The target was a site-specific DNA-methyltransferase (adenine-specific).

Target sequence: MPLVYPCHFKDGFVRWPAESGKKPNAIVSSDQTRGLLVPGGHYVLTKRFTAKEERRRVVAAIYDPHRVEAPLVGFENHLNYFHARGAGLPPTLARGLAVFLNSSMFDRYFRLFSGHTQVNATDLRKMRYPSREQLIRVGGHVTQRIPHQEKIDAILKEECAEHG

Starting binder: MKVKLNDDGAKKYLNRQLPIYFEDGSSVSVNSNGLDLDVDNIIYSEKDGKTTVEFIVSDDYTKEEVEEILKEQGFDEDEYEIIEDEQ

All structures and binding outcomes here were computed, and none was measured.

The first candidate changed the starting binder, the initial incumbent, by F22Y, S32D and E46L. F22 had rested against the target's L93, Y129, S131, R132 and L135, S32 had grazed the region around target N80, and E46 had formed a salt bridge with target R34 near the like-charged D31. The predicted interaction with the target suffered badly. No reliable bound arrangement emerged, so the loss could not be traced to any one change.

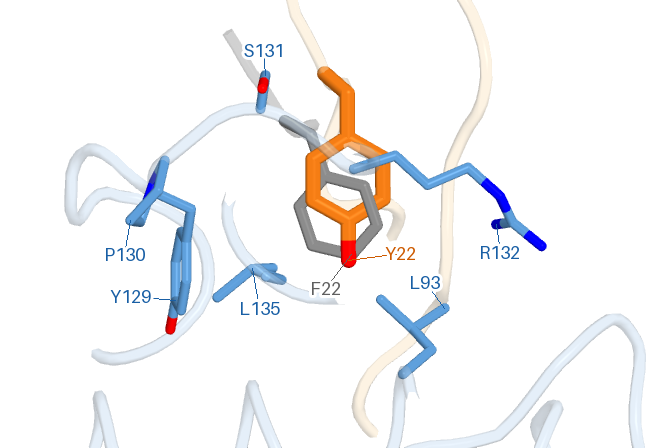
F22Y beside target L93, Y129, R132 and L135, with the old side chain gray, the new one orange and target residues blue. Here and below, any dashes link polar atoms that lie close in one sampled model; the discussion ignores those that don't recur across predictions.

S29M altered a binder strand residue that lay against target H83 and paired with it backbone to backbone. In this model, the change appeared to leave the binder far worse at binding the target. M29 kept both interactions, so the local contacts did not explain the drop. Elsewhere, binder V30 lost target R125 and binder D36 lost its backbone hydrogen bond to target R48, perhaps because the binder sat slightly differently.

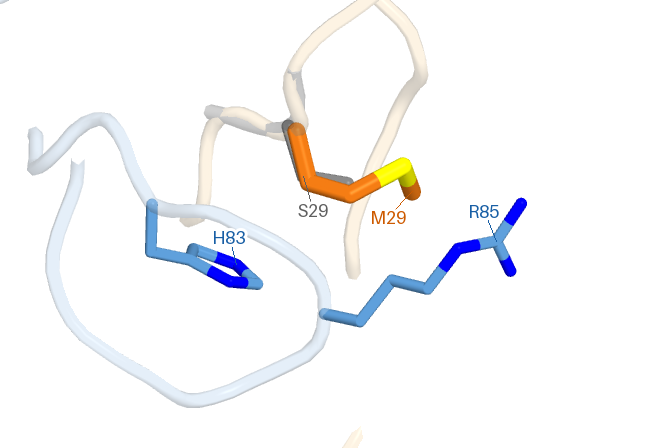
S29M with target H83 and R85.

I20Y replaced a strand residue nestled among the target's F82, L124, R125 and Y129. Predicted affinity following the change turned out much lower. Y20 left that site and only brushed target R85, while binder E23 lost its backbone pairing with target Y129 and P130. The largely hydrophobic site probably could not accommodate a long ring with a polar tip.

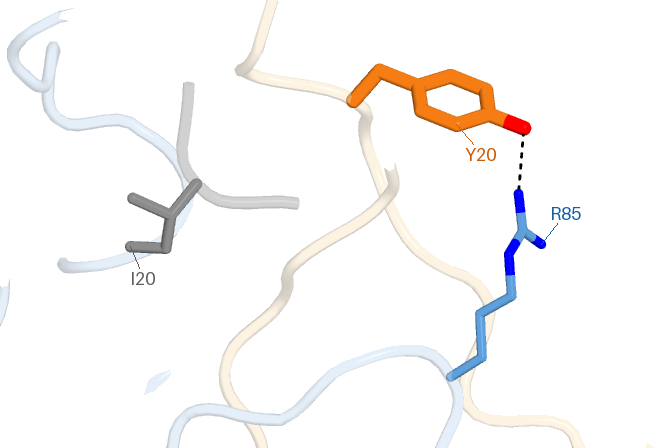
I20Y near target R85, with the old binder laid onto the new pose.

D38N removed the charge from a binder loop residue that leaned on target F49 and hydrogen-bonded to target H78. Our model suggested that it did not appreciably affect recognition of the target. N38 made the same contacts, which implied that size and hydrogen bonding mattered more here than charge. The incumbent stayed.

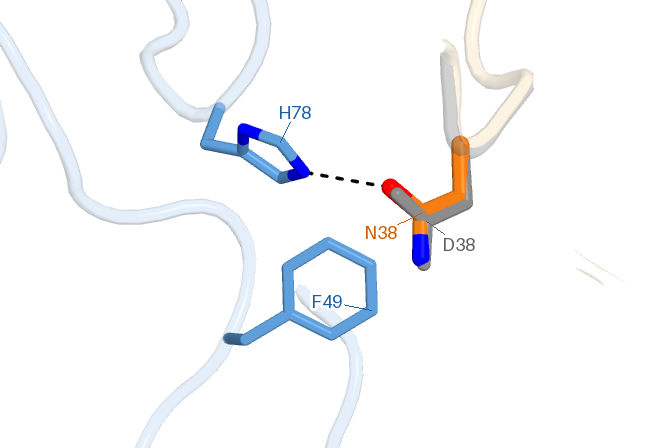
D38N with target F49 and H78.

The next candidate combined F22S, N31Y and E46S. F22 had occupied the patch around target L135, N31 had paired with the backbone of target Y81 and hydrogen-bonded to target H83, and E46 had bridged to target R34. As far as predicted binding went, the combination was highly detrimental. The model found no convincing placement for the binder. Nonpolar packing, a polar contact and a salt bridge had all been put at risk together, and their shares could not be separated.

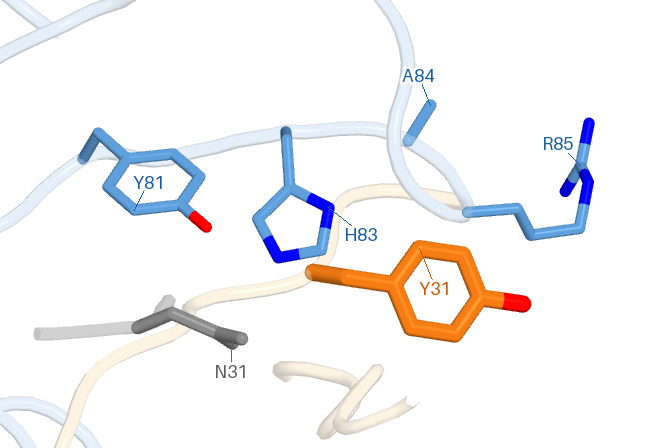
N31Y near target Y81 and H83, with the variant laid onto the earlier design's pose.

F22S was then tried alone, removing the ring that had touched the target's L93, Y129, S131, R132 and L135. The computed interaction with the target suffered. S22 held no consistent contact, and neighbouring binder E23 lost its backbone bonds to target Y129 and P130. A small polar side chain probably could not anchor this end of the strand. The loss was milder than in the preceding candidate, suggesting that N31Y, E46S or both had added to it there.

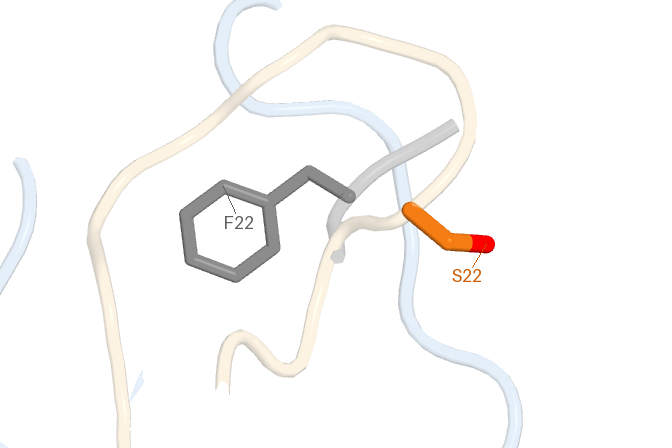
F22S, with the old binder laid onto the new pose and no target residue close enough to be drawn.

D24A, V30P and L37G came together. D24 had touched target S131 and bonded to the backbone of target R132, V30 had sat against target F82, A121 and R125, and L37 had made a backbone hydrogen bond to target R48. In this model, the changes appeared to leave the binder much worse at binding. No dependable complex was predicted. Proline lacks a backbone NH and may have distorted the strand that paired with the target, but the other changes could also have been responsible.

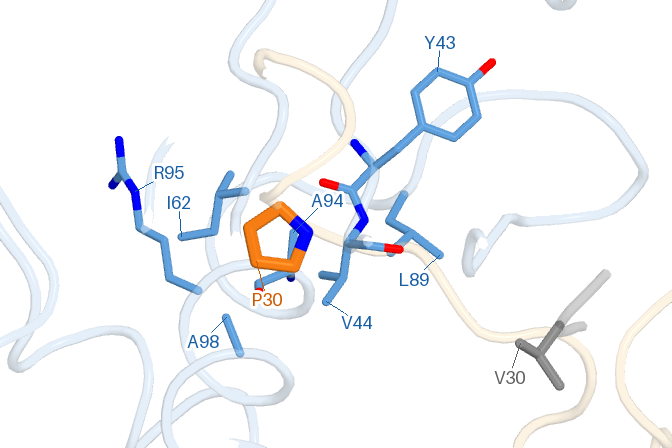
V30P near the target's Y43, V44, I62 and L89, with the variant laid onto the earlier design's pose.

Y44Q replaced a binder strand tyrosine lying against target Q32 and G35. Predicted affinity turned out essentially unchanged. Q44 still touched Q32 and now hydrogen-bonded to the backbone of G35. The ring seemed dispensable here, although the new polar contact brought no net gain, and the incumbent was retained.

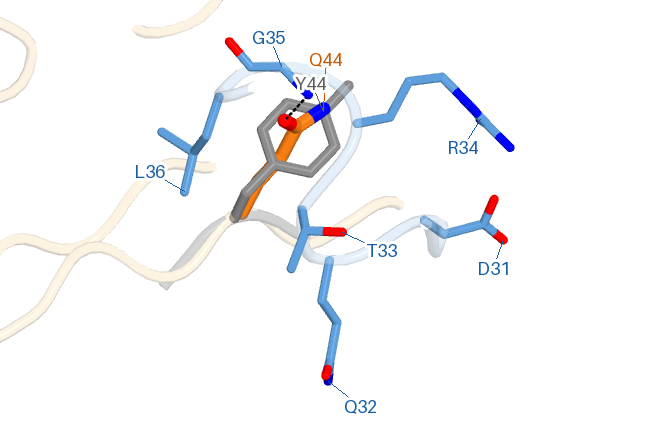
Y44Q with target Q32, G35 and L36.

Another candidate carried L18N, N31T and Y44V. L18 had leaned on target R125, N31 had both packed against and hydrogen-bonded to target Y81 and H83, and Y44 had covered target Q32 and G35. Our model suggested that the set enhanced recognition of the target. N18 stayed on R125, and T31 kept the backbone pairing with Y81 and the hydrogen bond to H83. V44 touched target L36 and paired with the backbone of Q32. Threonine and valine both favor strands and may have steadied the binding surface, though no change could be credited individually. All three were carried forward in the new incumbent.

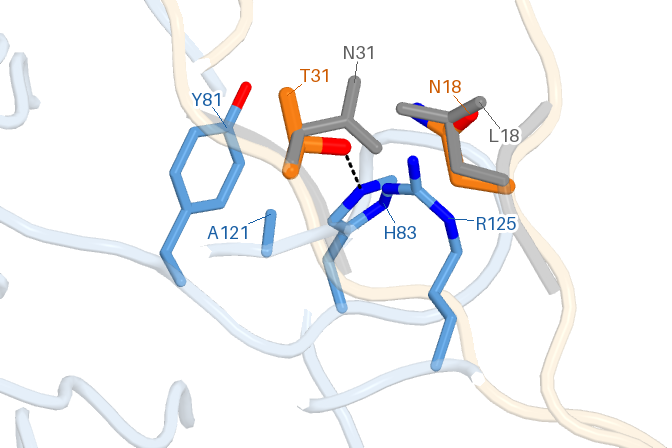
N31T and L18N with target Y81, H83, A121 and R125.

F22A trimmed the phenylalanine, which in this incumbent lay against target S131, R132 and L135. As far as binding the target went, the change was predicted to be strongly detrimental. Like serine before it, A22 made no lasting contact. Since alanine is nonpolar, the shared problem was probably a lack of bulk and reach.

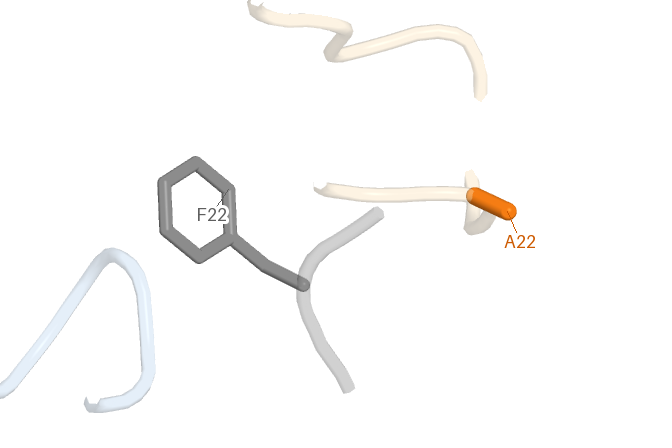
F22A, with the old binder laid onto the new pose and no target residue near enough to be shown.

V30I added a carbon to a strand residue that sat against target F82, L124 and R125 and made a backbone hydrogen bond to R125. The modelled interaction with the target benefited. I30 kept those contacts and also reached target A121, while target F82 exchanged contact with binder I20 for contact with binder V28. Isoleucine probably filled the hydrophobic site more fully while preserving the branched shape that suits a strand. This candidate became the incumbent.

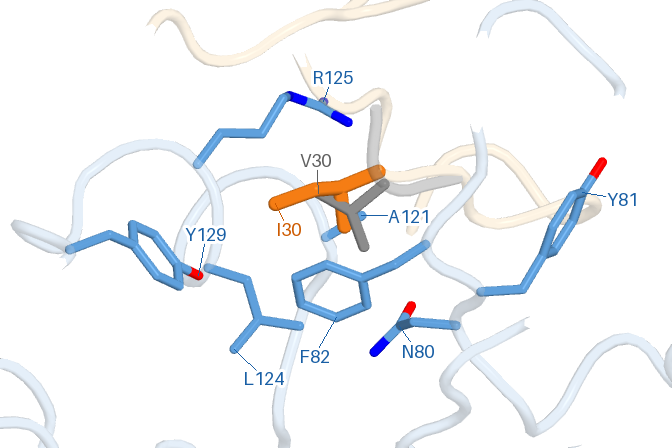
V30I among target F82, A121, L124 and R125.

L37F enlarged a binder loop residue whose only contact was a backbone hydrogen bond to target R48. In this model, it appeared to leave the binder worse at binding the target. F37 kept that bond and gained nothing, while adjacent binder D36 lost its packing on target A121 and its bonds to the backbone of A121 and T122. The ring may have pushed the loop away from the shape D36 needed.

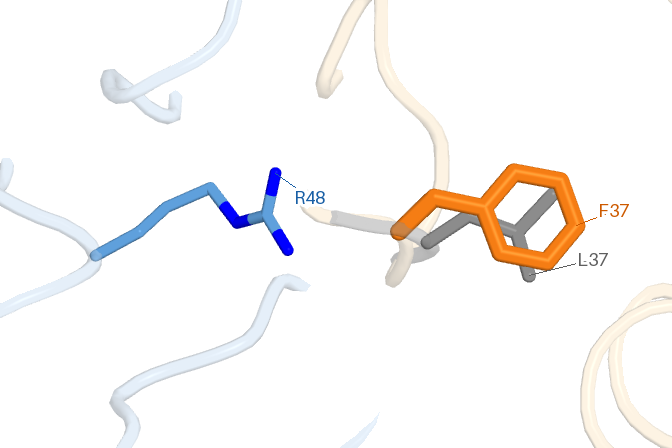
L37F with target R48.

S27T added a methyl group to a binder strand residue that only grazed target R85 and R132. Computed affinity turned out far lower. T27 still skimmed R85, but binder Q17, I20 and Y13 lost their packing on target R85, R125 and L36, respectively. New polar contacts from binder D24 and S26 to target R132 evidently did not compensate. The contacts at position 27 offered no clear reason for so large an effect.

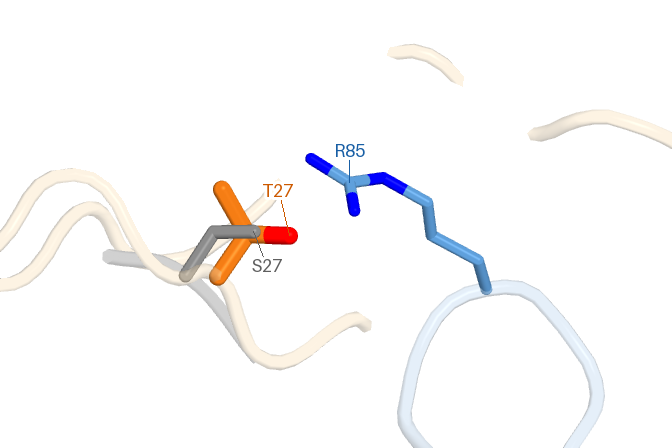
S27T with target R85.

Q17N, V44I and Q73E were applied together. Q17 had rested on target R85, V44 had touched target L36, and Q73, in a binder helix, had hydrogen-bonded to target T122. Our model suggested that they severely hindered recognition of the target. N17 and I44 kept their partners, but E73 lost the hydrogen bond, and binder D36 lost its backbone bond to target R48. Trading the amide at 73 for a carboxylate, which cannot donate a hydrogen bond, was a plausible but unisolated cause.

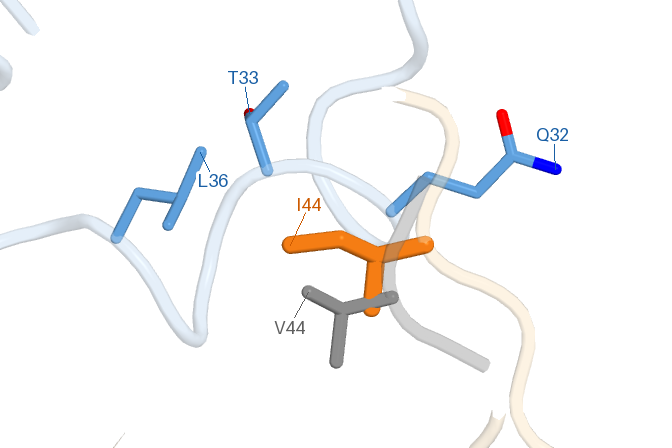
V44I with target Q32, T33 and L36.

The following candidate combined I20M, S27K and E72R. I20 had lain against target R125 and Y129, S27 had skimmed target R85 and R132, and E72 had been at the fringe of target T122 and K126. As far as predicted binding went, the combination was detrimental. M20 touched target F82 and Y129, K27 brought a positive charge close to target R85, and R72 found no stable partner. Repulsion from this arginine- and lysine-bearing surface may have contributed, though the methionine could not be excluded.

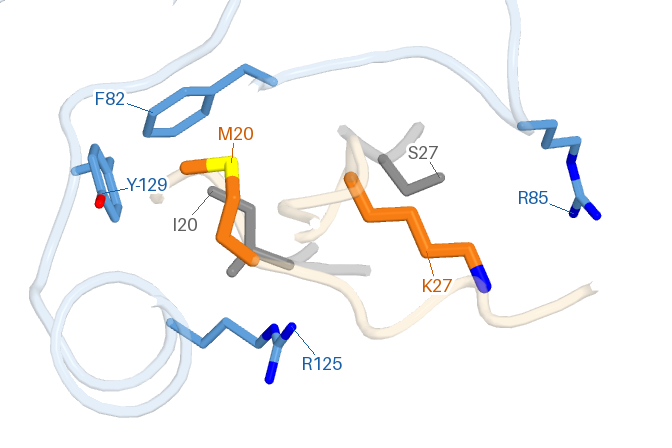
I20M and S27K with target F82, R85, R125 and Y129.

F22I, L37Y and D38L altered two separate regions. F22 had contacted target S131, R132 and L135, L37 had bonded through its backbone to target R48, and D38 had engaged target F49 and H78. The predicted interaction with the target suffered heavily, and no credible docked structure remained to inspect. Leucine could not have supplied the side-chain hydrogen bond to H78, but either of the other changes might have mattered as much.

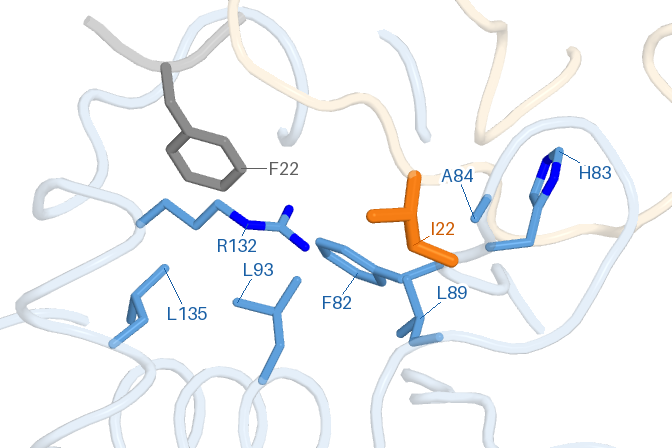
F22I near target L93, R132 and L135, with the variant laid onto the earlier design's pose.

V44I was tested by itself, extending the side chain that touched target L36. In this model, it appeared to leave the binder no better or worse at binding. I44 kept L36 and added target G35 without displacing the incumbent. This tolerance suggested that Q17N, Q73E or their combination had driven the earlier loss involving V44I.

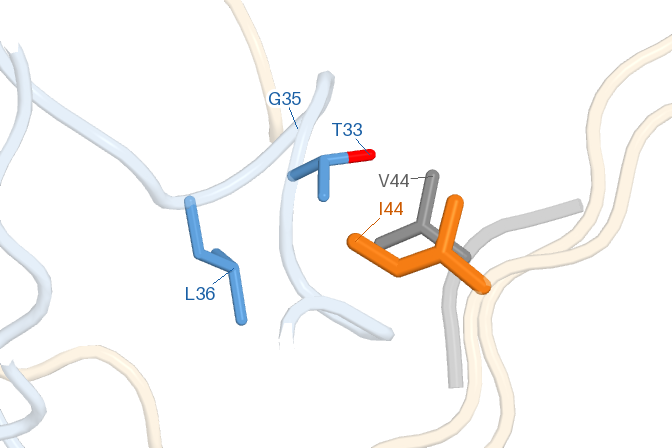
V44I with target T33, G35 and L36.

L37Y, on its own, replaced the loop leucine whose backbone bonded to target R48. Predicted affinity turned out much lower. The binder shifted on the target, and Y37 gave up R48 to lie against target F49 and Q118, with a backbone bond to target N120. Binder Y13, L14 and Q17 lost target L36, G35 and R85, respectively. Together with L37F, this suggested that an aromatic ring here disturbed the loop's seating, even when it found contacts of its own.

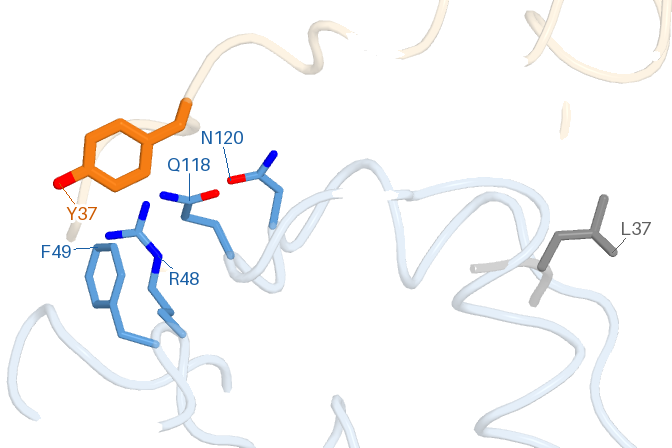
L37Y with target R48, F49, Q118 and N120, with the old binder laid onto the new pose.

The best design overall carried L18N, V30I, N31T and Y44V. It had a confidently modelled interface and was predicted to bind better than the start.

Final binder: MKVKLNDDGAKKYLNRQNPIYFEDGSSVSITSNGLDLDVDNIIVSEKDGKTTVEFIVSDDYTKEEVEEILKEQGFDEDEYEIIEDEQ

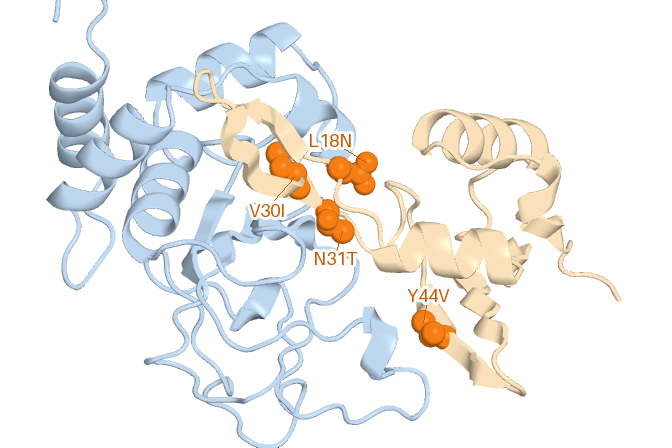
The final complex, with the target pale blue, the binder pale orange and side chains that differ from the start as orange spheres.

The predictions favored a binder strand that paired through positions 29 and 31 with the backbone of target H83 and Y81, with serine at 29 and a small polar residue such as threonine at 31. They also favored nonpolar side chains of well-matched size: isoleucine at 30 against target F82, A121 and L124, isoleucine at 20 against target R125 and Y129, and phenylalanine at 22 against target R132 and L135. V30I was the only improvement attributable to a single change.

In the binder's loop, the better-predicted designs kept D36 hydrogen-bonded to target R48, A121 and T122, leucine at 37, and either aspartate or asparagine at 38 facing target H78. Binder position 44, near target G35 and L36, was permissive, accepting tyrosine, glutamine, valine or isoleucine.

The predictions argued against small residues at binder position 22, tyrosine at 20, aromatic rings at 37, methionine at 29 and even threonine at 27. Proline at 30, positive charge near target R85 and loss of the bond between binder Q73 and target T122 were also suspect, though each was seen only alongside other changes.